Designing a minibinder against the acyltransferase YncA

The chemical problem at this site on YncA, an L-amino acid N-acyltransferase from Halogranum amylolyticum, was to cover aromatic and aliphatic side chains interspersed with charges of both signs, while also satisfying exposed loop backbone. All structures and outcomes here were computed, and none was tested experimentally.

Target sequence: MSASTVCTPVDDGIRPGSGLSPADRSQATGEAGEQVSILPLTDDDVGSLVSMYRDYAPEDRSMGLPPVDEREIRAWVGRLHERGTGFVAWLGDDIVAHAGFVPRKGDDAEFFIYVHRRAQGRGLGTELTRHVCREAAAGLDALVLYVARDNDAALAVFRKAGFTVTDRQPLDFEMYLSLTPMASPESSPASIRS

Starting 84-residue binder: MLTKEQEEYAKKVQKEADKIIKELGLKVPKGVEIYPTFEDDKLVLKMKLKEDNEYPSWVKADRILVKIKEELKEKYGIEVYLAN

Folding the sequences together gives this model.
């Protein structure tokens, strides 16, 4: 099965050829103009994914994830890969983002996304979120996620993708996105509250 | 198999983990138990399903697991590892 989509970053007019967010004015990117490819995670890609997480900035960890220790990274990645559906973003030979969903009881799944700092601020988070949402819609009715209350960048990405807060927990927000077509308010999940 | 000493220590660590969960208001997903045990003489923190057909919020559960690990070290000097 071939990769589902070569994803072109969203163009917001700030950096030609990338379509990434306003923060994408990186001067150090010899990779400027190089396309980011979004592909399903395969077994052969796990090593590259672990390498990305080993280099993940400590300041970007959310409630301890990704883990710091390589054994813990491998175990964690393995659980995500075994239990869920994952996608990775490639910049050249390096994985720079990982996102996907893990089914929950019923017809929803828990969404996750991690973007390496070298690829942050380029619209990739938004683009990868939309890609995963499109893939999830083929078989799921909704996505749920948990995001740290102080992670404004992630909150903005998720709100832009249509997620809304449904629960305010001490350390994080629970957010929800319906993946079913919306024709009227009576078609929405009326039981979802924030 | 755990030794008797390992079982007693794991119970102690469980009590401290339960305090952390309560004090921070951590919301452990339904259908999951988080518990300390030993693997290869190392204290590890693990998750198990309460029932075979549970589909919990695994990403959320992993976040809580790591948060408990960090708090055990910070508050009680207890080093735990996450299971492979």
């Amino acid at each position: 099965m071939s990769a589902s989509t070569v994803c072109t970053p969203v163009d917001d007019g700030i950096r030609p050829g990338s379509g990434l967010s306003p923060a994408d004015r990186s001067q150090a990117t010899g990779e400027a103009g190089e396309q980011v490819s979004i592909l399903p995670l395969t077994d052969d890609d796990v090593g590259s994914l672990v390498s990305m997480y080993r280099d993940y900035a400590p300041e970007d960890r959310s409630m301890g994830l990704p883990p710091v220790d390589e054994r813990e990274i491998r175990a964690w990645v393995g659980r995500l890969h075994e239990r869920g559906t994952g996608f990775v973003a490639w910049l050249g030979d390096d994985i720079v983002a990982h996102a996907g969903f893990v089914p929950r009881k019923g017809d929803d799944a828990e969404f996750f996304i991690y973007v390496h700092r070298r690829a942050q601020g380029r619209g990739l988070g938004t683009e990868l979120t939309r890609h995963v949402c499109r893939e999830a819609a083929a078989g799921l009715d909704a996505l749920v996620l948990y995001v740290a209350r102080d992670n404004d960048a992630a909150l903005a990405v998720f709100r832009k993708a249509g997620f809304t807060v449904t629960d305010r927990q001490p350390l994080d927000f629970e957010m929800y996105l319906s993946l079913t077509p919306m024709a009227s308010p009576e078609s929405s999940p009326a039981s979802i509250r924030s | 198999m755990l030794t008797k000493e390992q079982e007693e220590y794991a119970k102690k660590v469980q009590k401290e983990a339960d305090k952390i969960i309560k004090e921070l208001g951590l919301k452990v997903p339904k259908g999951v138990e988080i518990y300390p045990t030993f693997e290869d003489d190392k204290l590890v923190l693990k998750m198990k399903l309460k029932e075979d057909n549970e589909y919990p919020s695994w990403v959320k559960a992993d976040r809580i697991l790591v948060k408990i690990k960090e708090e055990l070290k910070e508050k009680y000097g207890i080093e735990v590892y996450l299971a492979n």

Each variant was built on the best design so far, called the template. Edited residues belong to the binder, and their contact partners to the target.

Variant 1. L24→E, L26→R, Y81→H and A83→G altered the interface margins. L26 had rested against target L171, while L24 grazed P170, Y81 grazed E72, and A83 lay near A75 and R79. With these edits, predicted affinity fell sharply. No reliable binding mode emerged, so the contacts offered no explanation.

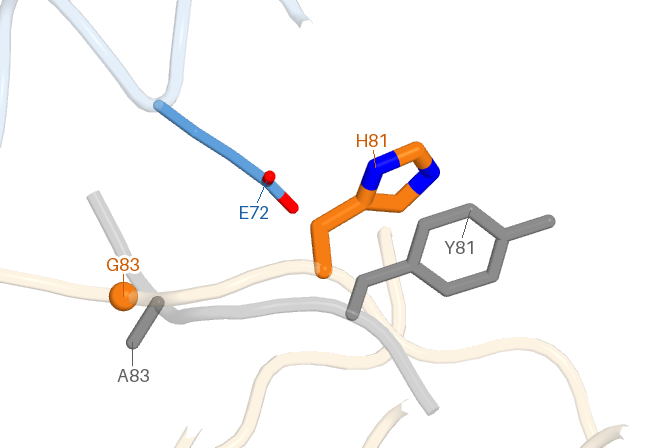
A83→G and Y81→H near target E72, with old side chains gray, new ones orange and target residues blue. The close-ups each come from a single predicted structure, whose polar contacts are dashed; some don't hold up in repeat predictions, and the text doesn't count them.

Variant 2. S57→D, K60→R and L82→R replaced a serine hydrogen-bonded to target R104, a lysine engaging E110, Y146, Q169 and D172, and a leucine against E72. Computed affinity was far lower than the template's. Although each new charge had an opposite charge nearby, the binder could not be placed with confidence, and no single edit could be blamed.

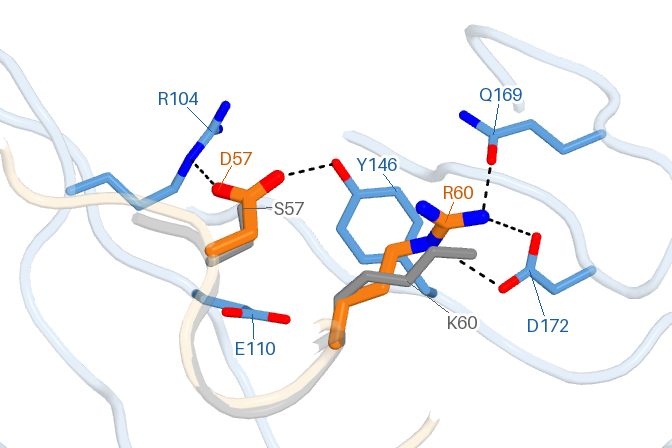
K60→R and S57→D with target R104, E110, Y146, Q169 and D172.

Variant 3. L24→N near target P170 came with three edits in the binder's second helix: V59→I against E110 and F112, V66→E against G64 and L65, and E70→S at a salt bridge with R61. The variant was predicted to bind about as well as the template, which was kept. I59 additionally reached target L80, but E66 approached the like-charged E72 and the salt bridge disappeared. Gains and losses may have cancelled.

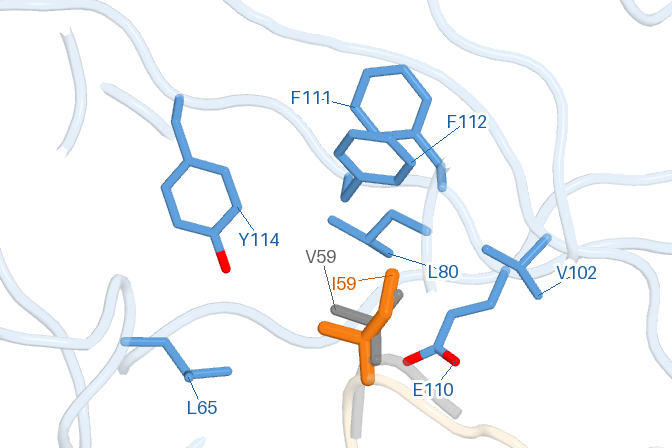
V59→I among target L80, V102, E110 and F112.

Variant 4. K60→P changed a residue near the start of that helix, whose backbone hydrogen-bonded to target E110 and whose side chain bridged to D172. This rendered the binder far weaker in the prediction, with no credible pose. Proline lacks an amide hydrogen, so it probably forfeited the E110 bond and may have distorted the helix.

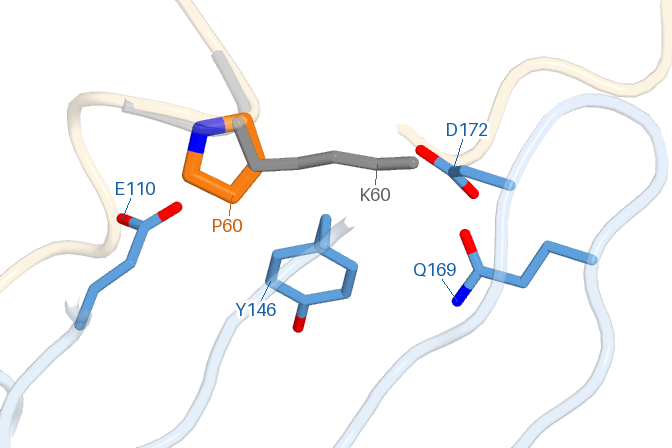
K60→P, laid onto the template's pose, with target E110, Y146, Q169 and D172.

Variant 5. Y55→H, S57→A, W58→Y and V59→K remodelled the helix entrance. Y55 had contacted target R104 and K105, S57 bonded to R104, W58 lay against R83 and V102, and V59 against E110 and F112. In silico, affinity dropped steeply, and no dependable complex formed. Burying lysine beside F112 could have been costly, but that edit was not isolated.

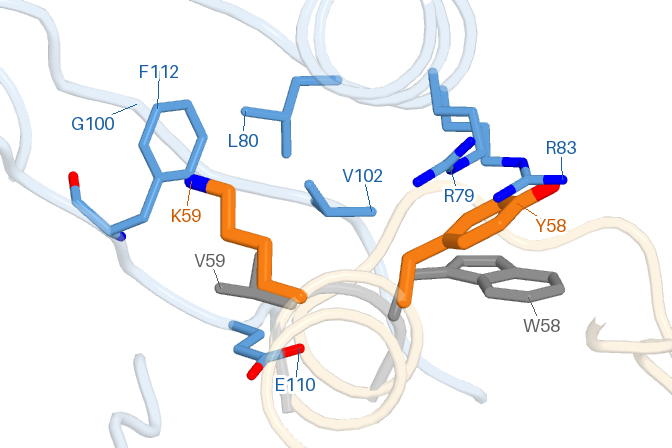
W58→Y and V59→K, laid onto the template's pose, with target R83, V102, E110 and F112.

Variant 6. S57→A alone removed the hydroxyl from the serine bonded to target R104. Predicted affinity fell. Alanine only brushed R104, E110 and Y146. Serine may have helped both through that bond and by organizing the turn into the helix, and this variant could not separate those roles.

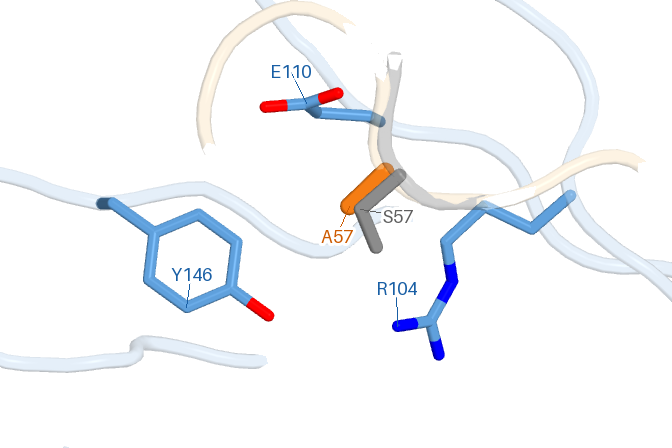
S57→A with target R104, E110 and Y146.

Variant 7. K60→F, R63→A, V66→A and K67→Q reworked the helix face. K60 had engaged target E110 and D172, R63 contacted S62, M63, L65 and Y146, V66 covered G64 and L65, and K67 skimmed M63 and L171. Modelled affinity was lower than the template's. The binder adopted another pose, with F60 against target M63 and L65, A63 at W76, A66 at A75 and Q67 at E72. The original polar contacts had probably helped fix its register.

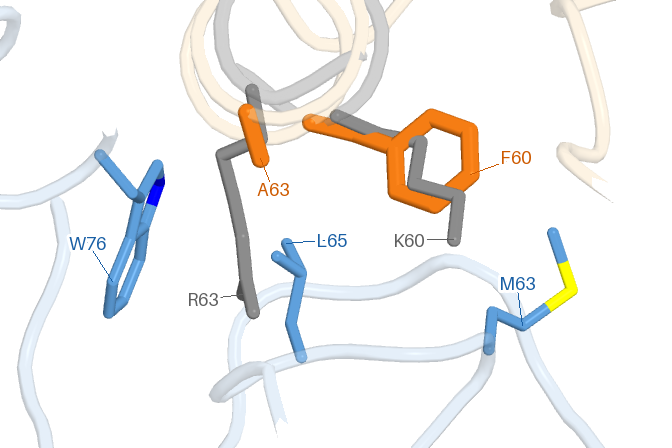
R63→A and K60→F with target M63, L65 and W76, the old binder laid onto the new pose.

Variant 8. V66→T exchanged a methyl for a hydroxyl against target G64 and L65. The variant was predicted to be much the stronger binder and became the template. Threonine preserved the packing and hydrogen-bonded to the backbone of target M63, as did the backbone of binder K67. Securing this loop apparently outweighed the loss of binder R63's bond to the Y146 backbone.

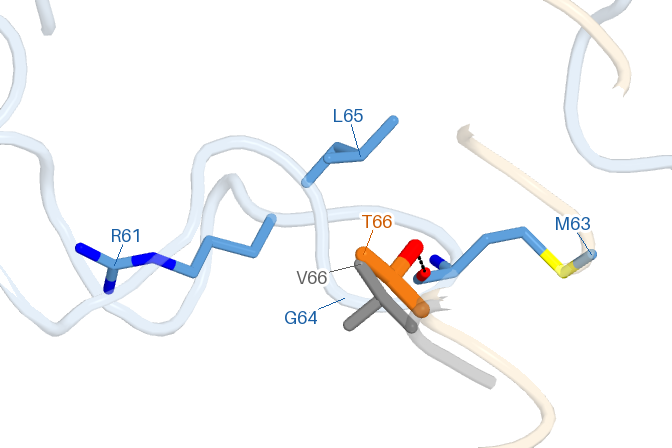
V66→T beside target R61, M63, G64 and L65.

Variant 9. Y55→Q, K60→H and L82→A changed the tyrosine against target R104 and K105, the lysine reaching Q169 and D172, and the leucine at E72. Together they made the binder more potent in the prediction, and all were carried forward. Q55 added a hydrogen bond to the target's P103 backbone, a possible source of the gain, and A82 retained the backbone bond to E72. H60 kept E110 and Y146 but released Q169 and D172, suggesting that lysine's charge was dispensable.

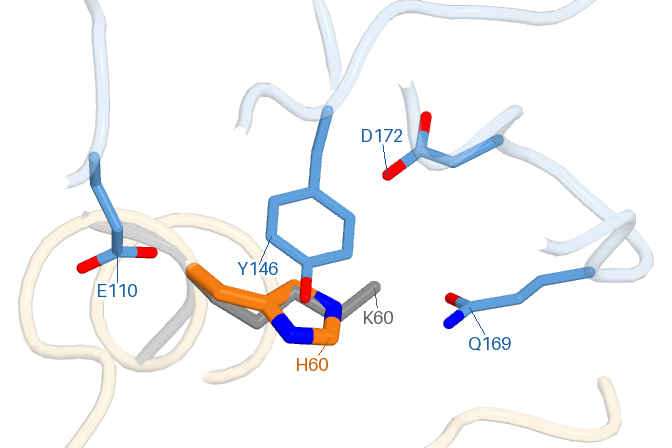
K60→H with target E110, Y146, Q169 and D172.

Variant 10. A10→V and E79→D, at positions without persistent target contacts, accompanied T66→F on the target's M63–L65 loop and N84→L beside target R79. In silico, affinity rose, and this became the template. F66 gave up threonine's hydrogen bond but spread across G64, L65, P67 and E72, while L84 settled against A75 and W76. Greater nonpolar burial plausibly paid for the lost bond, although no edit was tested separately.

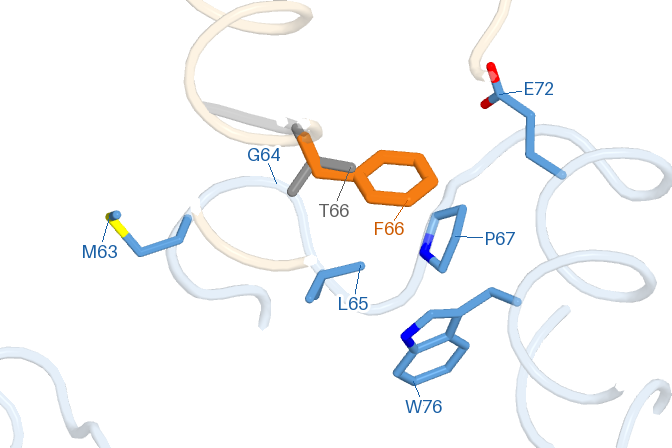
T66→F with target G64, L65, P67, E72 and W76.

Variant 11. K27→Y and R63→W replaced residues now salt-bridged to target D167 and D172, respectively. Y81→L changed a contact with R71 and E72, and L84→E one with A75 and W76. With these edits, computed affinity declined. W63 made broad contact, extending to target V147 and A148, and L81 kept its partners, but both salt bridges vanished and E84 left W76. The added aromatic surface apparently could not compensate.

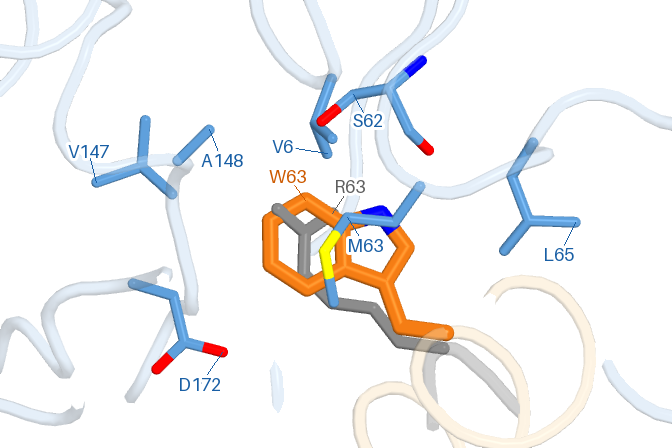
R63→W with target S62, M63, L65, V147, A148 and D172.

Variant 12. L26→A, R63→E and A82→P altered a light contact with target M63 and L171, the bridge to D172, and the backbone bond to E72. Predicted affinity was far below the template's. E63 brought negative charge close to D172, and P82, lacking an amide hydrogen, lost the E72 bond. Either could have contributed, whereas A26 had little contact to lose.

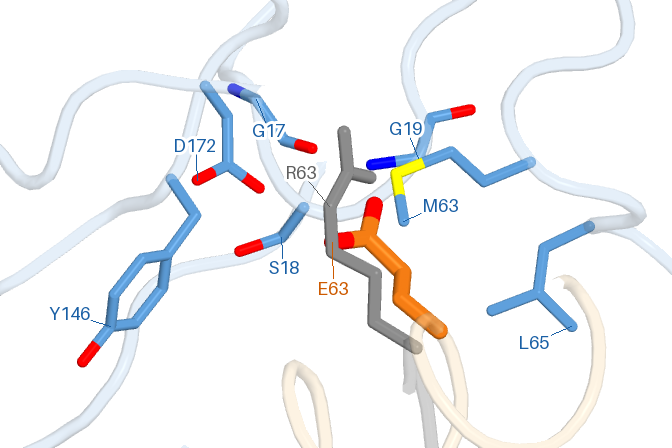
R63→E with target M63, L65, Y146 and D172.

Variant 13. K27→A and K69→N replaced lysines paired with target D167 and E72. E70→N changed a residue skirting R61, M63 and G64, and A82→V another partner of E72. The variant was predicted to be the weaker binder. N69 and V82 still hydrogen-bonded to E72, and N70 met G64, but these neutral contacts probably could not replace the lost salt bridges.

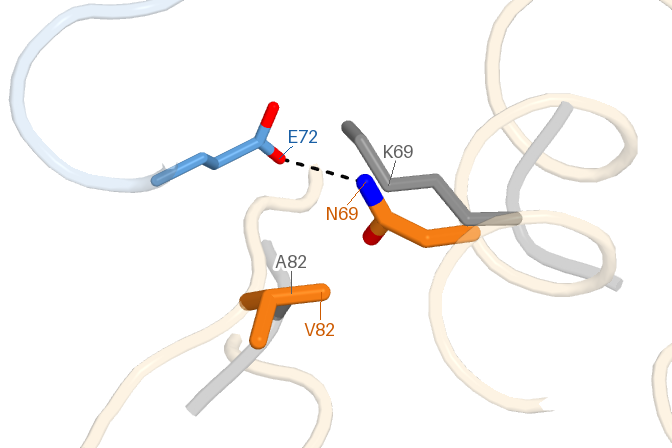
A82→V and K69→N beside target E72.

Variant 14. S57→A, D62→N and F66→K changed the serine at target R104, the aspartate lying against W76 and paired with R79, and the ring covering G64, L65 and P67. They left the binder far less potent in the model. K66 formed a salt bridge with E72 but lost P67, N62 abandoned W76 and R79, and binder W58 and V59 slipped off V102. S57→A had been unfavorable alone, so the other edits' shares remained uncertain.

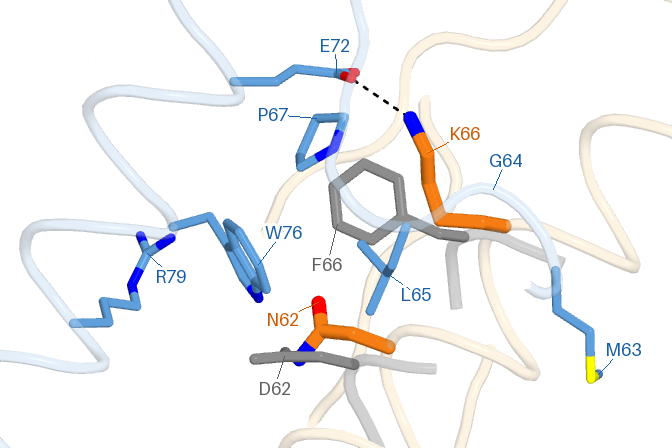
F66→K and D62→N with target G64, L65, P67, E72, W76 and R79.

Variant 15. S57→P replaced the serine bonded to target R104, just before the helix. In silico, affinity was essentially unchanged, and the template stood. Proline only grazed R104 and E110, while binder D62 gained packing against R79. The hydrogen bond was thus not essential, and proline may have organized this turn in a way alanine could not.

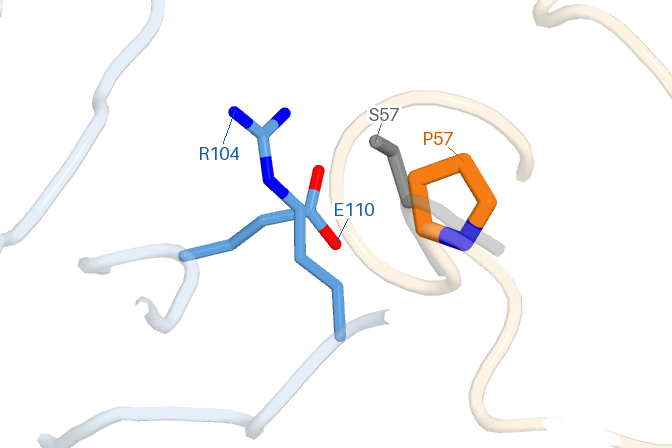
S57→P with target R104 and E110.

The best design was variant 10, with a confidently modelled interface and far stronger predicted binding than the start. It carried A10→V, Y55→Q, K60→H, V66→F (by way of threonine), E79→D, L82→A and N84→L.

Final binder: MLTKEQEEYVKKVQKEADKIIKELGLKVPKGVEIYPTFEDDKLVLKMKLKEDNEQPSWVHADRILFKIKEELKEKYGIDVYAAL

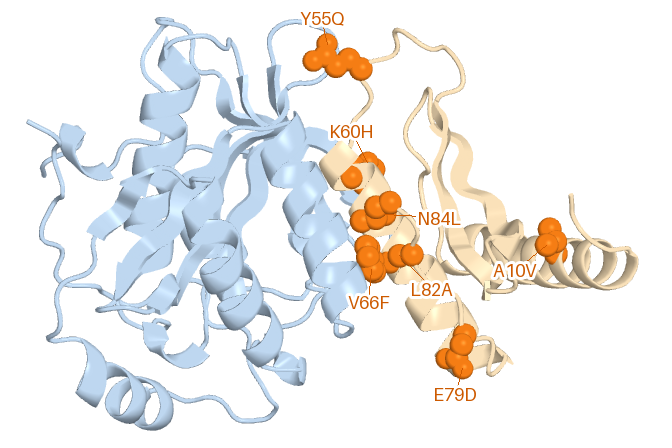
The whole final complex, with the target pale blue, the binder pale orange and side chains differing from the start as orange spheres.

For this target, the predictions favored a helix whose backbone at binder positions 58–60 hydrogen-bonded to target E110, with W58 and V59 supplying nonpolar packing around V102 and F112. Position 66 offered the clearest gain: threonine bonded to the target's M63 backbone, and phenylalanine later covered more of that loop. Serine or proline suited position 57 better than alanine.

On evidence from combined edits, the predictions also favored Q55 beside target P103, histidine at 60, leucine at 84 against W76, and complementary charges: binder K27, D62, R63 and K69 opposite target D167, R79, D172 and E72, respectively. They argued against proline at 60 and, less conclusively, against proline at 82, an acid at 63, or trading those salt bridges for neutral contacts.